The starting design is a 90-residue helical minibinder, and its target is the bacterial addiction module antitoxin RelB.

Target sequence: MEPHFEILYHPDVPQKDLPRISGVDRSRICRAIEQKLAFFPHEFGAPLRHTLKGYWKLRVGDWRVIYKIQGKTLTILRIGRRREIYGT

Starting design: QNEKLEEALKEFFRAFSEFARNHEGEDLYEIAEKFIKNVLKDPKLKPILKAILDAPYIEDFEKLAELLKDGEISKSAVEALIVILAFLED

Folding the sequences together gives this model.
């Protein structure tokens, strides 16, 4: 089955985000992008609540993949952990 | 309800626009992170941030984006702030 969306990456993702993630978690995140977001990004992700139209997030364990959808192109914007306001 | 949240959003993004102008040349994601750290210590802005994060979906976010198009803040800076805020969501 061919992917429904072309996956693009903001340069900071490979240069800043991915290098700080363990190899196991990085593999899980990349697999989720390739198997979930490339096919059914609206079903596996959730829209951001406080943003412009077209911005989404995917949860992969403790990690969040923030992305935007424009037509059939999906751009991965950042990957990071959830940040708590009071518990940090 | 939604009108109070919309006003809070406008105030929040205007504050961010002013902050970003004072940090030109820095990485936009770093600017957004610094701004949020300052907001958490600011007795005026912290309640606004909490109201934003606790609110349901904001249908009028496109109207807010139009307010920001007056050239005071770039689209890239707005995107950076939105992405940083996304890590504060549930």

The binder leans mainly on helix 5. Its V83, A86 and F87 cover a patch around target I66, while its E79 pairs with target K68. Binder I58, F61 and I82 rest against the target loop running from H50 to L52. All structures and binding outcomes here are computed, with no measurements behind them.

## Step 1: I58P and A80R

How do I58P and A80R change affinity for the target?

Prediction: They probably lower it. Binder R80 forms a salt bridge with target D12, but P58 gives up isoleucine's packing on target H50, and the pose shifts. This step alone cannot assign the blame.

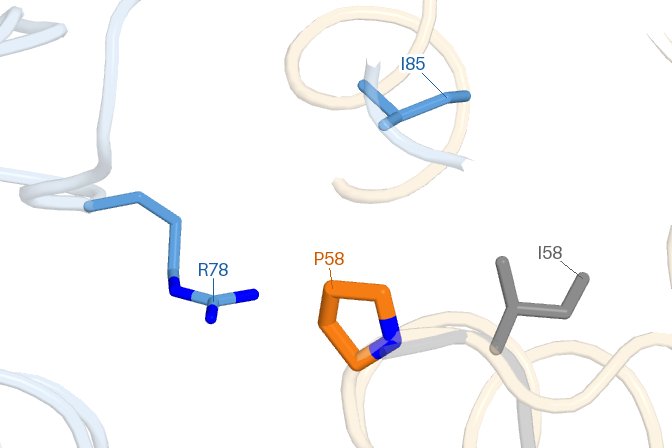
I58P near target R78 and I85, with the old binder overlaid on the new pose (old side chain gray, new orange, target residues blue). Dashes in these pictures mark polar contacts in a single prediction; some don't hold up in repeat predictions, and the text doesn't count them.

## Step 2: F87H

What does F87H do to the interaction with the target?

Prediction: It loosens it greatly, leaving no reliable pose. Binder F87 lies against target R64, I66, R78, I79 and G80. Histidine is smaller and more polar, and probably suits this surface of nonpolar groups and arginine stems poorly.

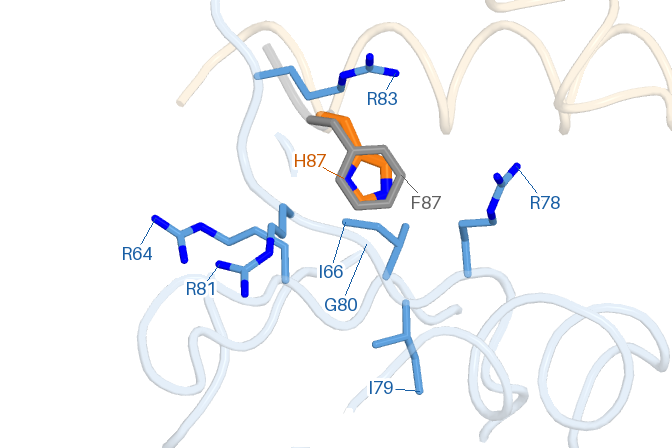
F87H among target R64, I66, R78 and G80.

## Step 3: K37R

Would K37R make the binder better?

Prediction: Probably not; it looks unchanged. The swap keeps a positive charge on helix 2, and neither side chain holds a steady contact with the target.

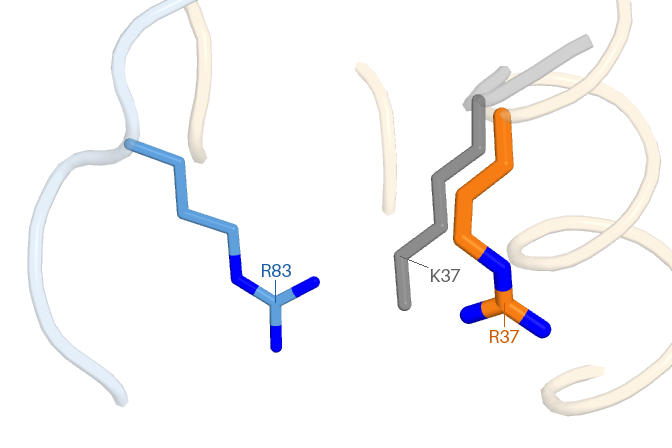
K37R with target R83.

## Step 4: A86G and F87M

Is the A86G, F87M variant an improvement over the current lead, still the starting design?

Prediction: No, it's on par. Binder G86 only grazes target L48 and I66, where alanine packed. M87 loses a backbone hydrogen bond to target R83 but covers the same patch as phenylalanine, suggesting that a flexible hydrophobic chain can replace the ring.

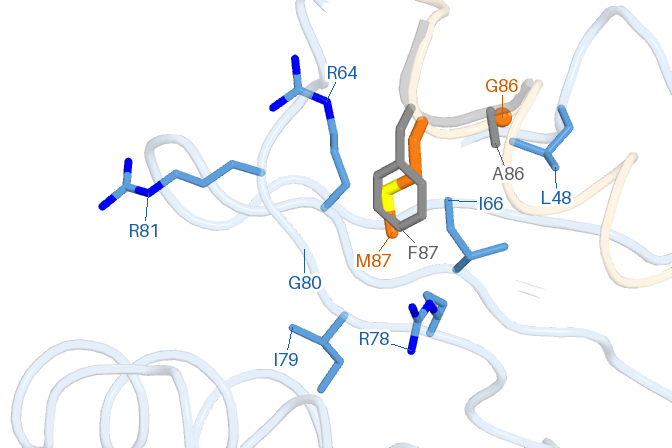
A86G and F87M beside target L48, R64, I66 and R78.

## Step 5: I58P

What does I58P alone do to affinity?

Prediction: Nothing meaningful; it holds steady. Proline merely brushes target H50, so isoleucine's packing there seems dispensable. This points to A80R, alone or in combination, as the trouble in step 1.

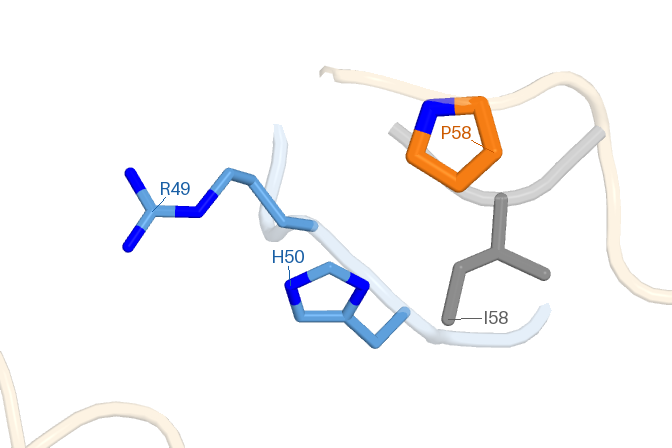
I58P beside target R49 and H50.

## Step 6: L40F and I52G

How do L40F and I52G change affinity?

Prediction: They probably leave it unchanged. The larger F40 reaches from helix 2 to target I85 and Y86, while binder position 52 stays out of steady contact. The added packing brings no net gain.

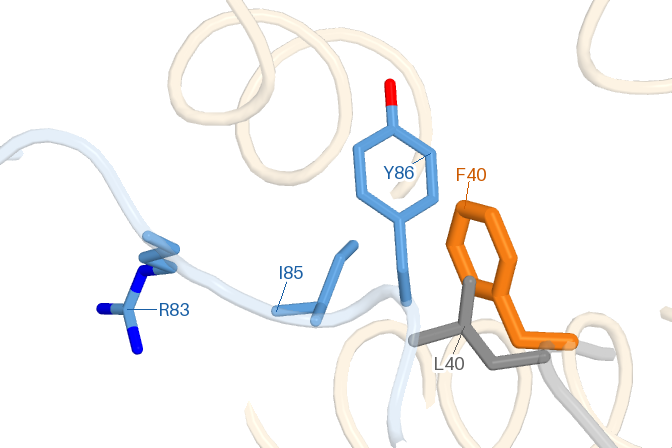
L40F with target R83, I85 and Y86.

## Step 7: I82N

What does I82N do to the interaction?

Prediction: Nothing notable; the interaction holds. Binder I82 packs against target T51 and L52, and asparagine keeps only T51. This part of helix 5 appears to tolerate a polar residue.

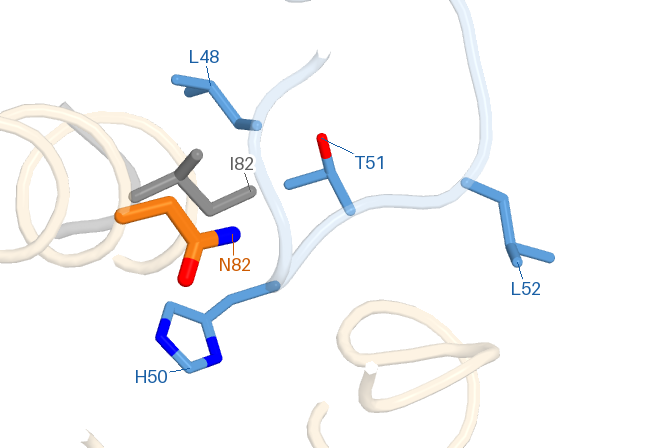
I82N beside target T51 and L52.

## Step 8: F61Y and A86T

Would F61Y and A86T make the binder better?

Prediction: Probably not; it looks worse, and no dependable pose emerges. Binder F61 sits against target H50 and L52, and binder A86 against target L48 and I66. Each swap adds bulk and a hydroxyl to a largely nonpolar contact, so either could be responsible.

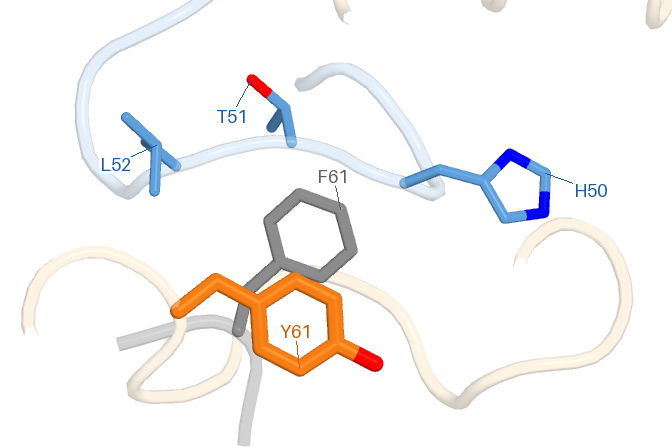
F61Y with target H50, T51 and L52.

## Step 9: A55I and F87Y

Is the A55I, F87Y variant an improvement over the current lead?

Prediction: No, it's a step backward. Binder I55 loses alanine's light touch on target R49 and H50. Y87 keeps much of the ring's packing and hydrogen-bonds to the backbone of target G80, but the pose shifts. Accommodating the hydroxyl may be costly, though A55I could also contribute.

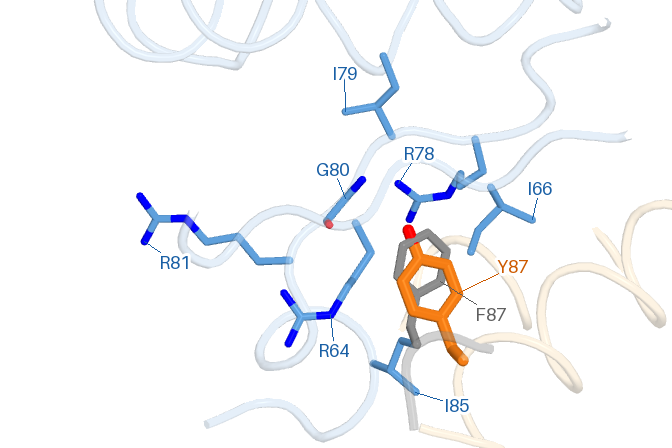
F87Y among target R64, I66, R78, G80 and I85.

## Step 10: L53M

What does L53M do to affinity?

Prediction: Nothing meaningful. Binder L53 hydrogen-bonds to target R49 through its backbone, whereas M53 just skims target H50. That bond also disappears without penalty in steps 3 to 5, so it seems to matter little.

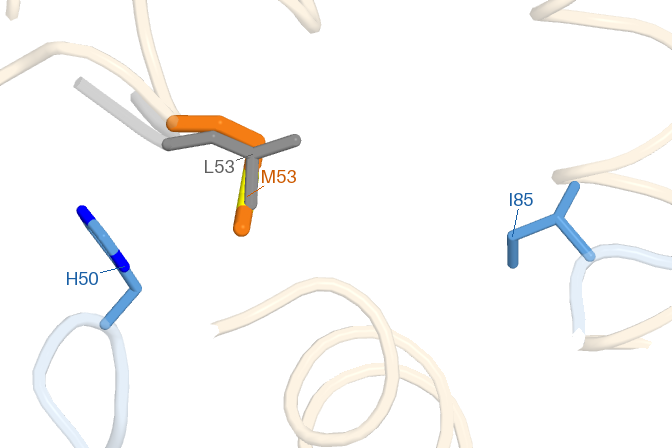
L53M with target H50 and I85.

## Step 11: L9R and Y57K

How do L9R and Y57K change affinity?

Prediction: They probably raise it, and this variant becomes the current lead. Neither old residue has a steady target contact; binder R9 has none either, and binder K57 only brushes target H50. Binder P56 now packs on target R49, and binder I82 on target Y55, but the contacts do not clearly explain the gain.

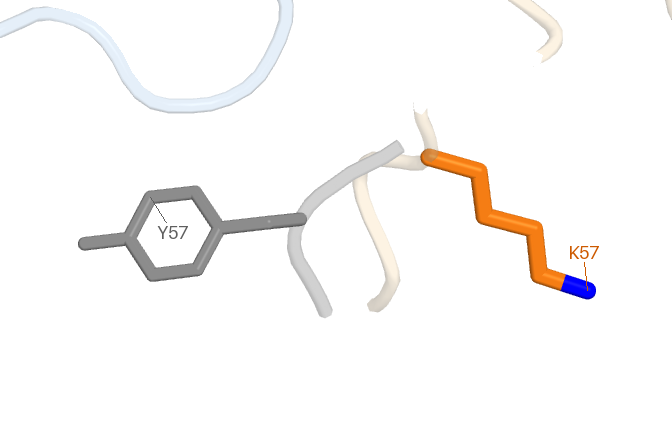
Y57K, with the old binder overlaid on the new pose and no target residue close enough to draw.

## Step 12: E89L and D90H

What do E89L and D90H do to the interaction?

Prediction: They loosen it. In the current lead, binder E89 and D90 form salt bridges with target K57 and R82 respectively, and E89 hydrogen-bonds to target H50. L89 scarcely meets the target. H90 hydrogen-bonds to target K57 and R82, but both salt bridges vanish and the pose shifts. This positive region probably prefers an acidic tail.

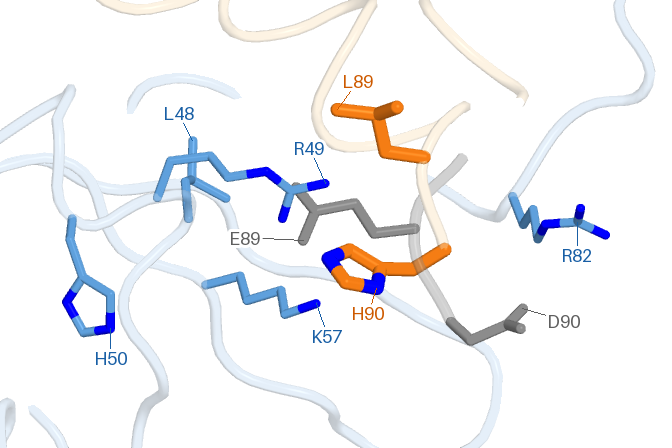
E89L and D90H with target R49, H50, K57 and R82.

## Step 13: Q1S and F61P

Would Q1S and F61P make the binder better?

Prediction: Probably, yes, and both join the current lead. Binder position 1 stays clear of the target. F61 packs against target T51 and L52; the compact P61 meets target K53 instead, and binder L64 takes over T51 and L52. Removing the ring plausibly lets helix 4 settle against this loop, although neither swap is tested alone.

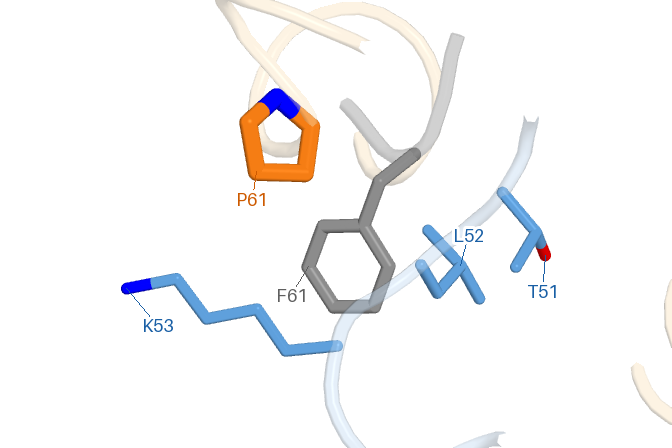
F61P beside target T51, L52 and K53, with the old binder overlaid on the new pose.

## Step 14: P56N and L64F

Is the P56N, L64F variant an improvement over the current lead?

Prediction: No, it's a large step backward. Binder position 56 goes from no steady contact to grazing target R78, while F64 loses leucine's hold on target T51 and L52. The pose shifts, and binder Y29 leaves target R78. The ring may be too bulky, or the loop may need proline's stiffness.

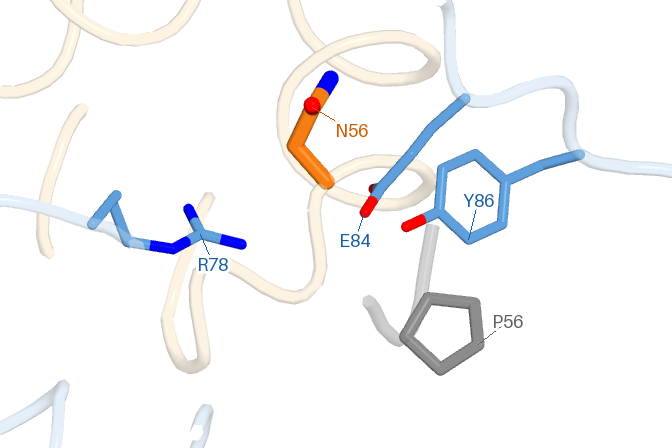
P56N with target R78, E84 and Y86, with the old binder overlaid on the new pose.

## Step 15: I58P

What does I58P do to the affinity of the current lead?

Prediction: It raises it, and the swap is kept. Binder I58 packs on target R49 and H50 and shares a backbone hydrogen bond with R49. Proline, lacking a backbone NH, only grazes R49, but binder E59 takes up the backbone bonding, and binder P61 and L68 gain target L52. Since the swap is neutral in step 5, its benefit apparently depends on the intervening changes.

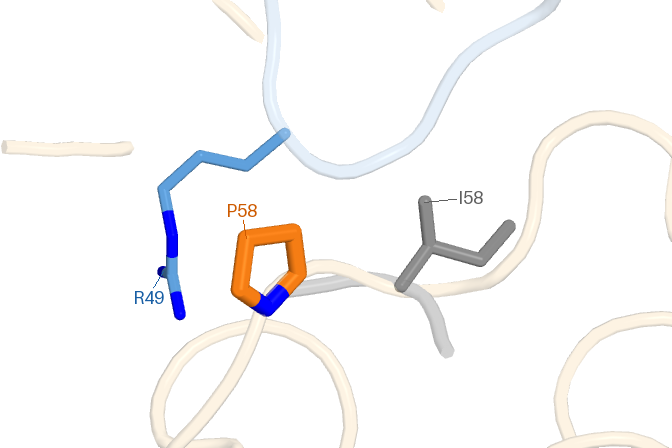
I58P beside target R49, with the old binder overlaid on the new pose.

## Step 16: A80R

How does A80R change affinity?

Prediction: It probably lowers it sharply. Binder A80 has no steady target contact. Arginine hydrogen-bonds to target H10, but binder E59, L64 and V78 lose their contacts with target R49, T51 and L52 respectively. The long side chain may nudge the binder off that loop, and its new polar contact, as in step 1, fails to compensate.

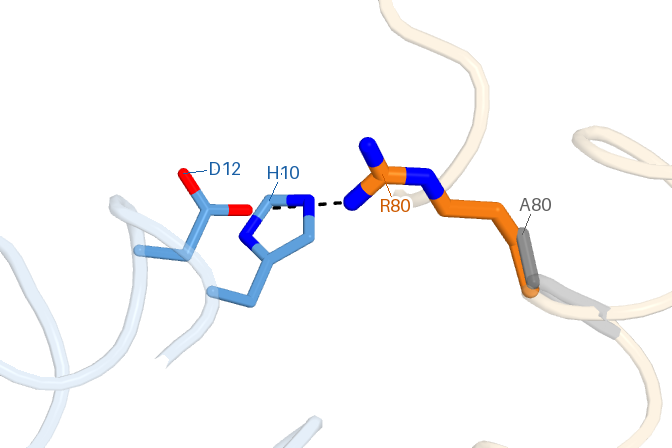
A80R with target H10 and D12.

## What the target wants

The best design comes from step 15 and carries Q1S, L9R, Y57K, I58P and F61P. It is predicted to bind far better than the start, with a confidently modelled interface.

Final design: SNEKLEEARKEFFRAFSEFARNHEGEDLYEIAEKFIKNVLKDPKLKPILKAILDAPKPEDPEKLAELLKDGEISKSAVEALIVILAFLED

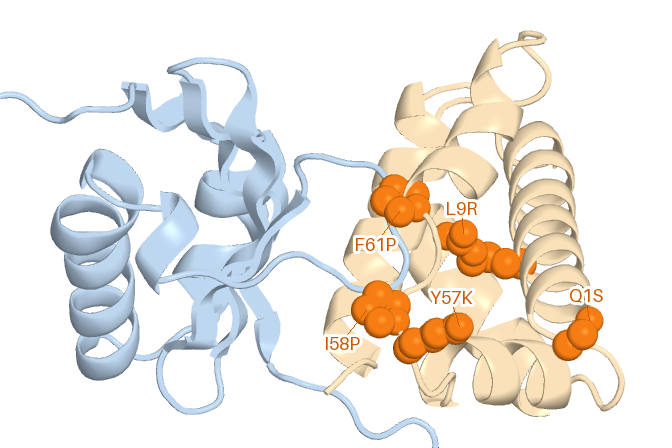
The final complex, with the target pale blue, the binder pale orange and the side chains changed from the start as orange spheres.

The predictions favor a nonpolar face on helix 5 against the patch around target I66: binder V83, a small residue at 86, and phenylalanine at 87, where methionine also seems acceptable. Around target T51 and L52, they favor aliphatic packing from binder L64, L68 and V78, with prolines at 58 and 61 and the backbone of binder E59 bonded to target R49.

Acidic side chains suit the positive rim in the modelled complex. Binder E79 pairs with target K68, binder E89 with target K57, and binder D27 and E30 with target K16.

The clearest swaps to avoid are F87H and A80R. The predictions also disfavor stripping both tail acids, and the pairs F61Y with A86T, A55I with F87Y, and P56N with L64F, though individual blame there is unresolved.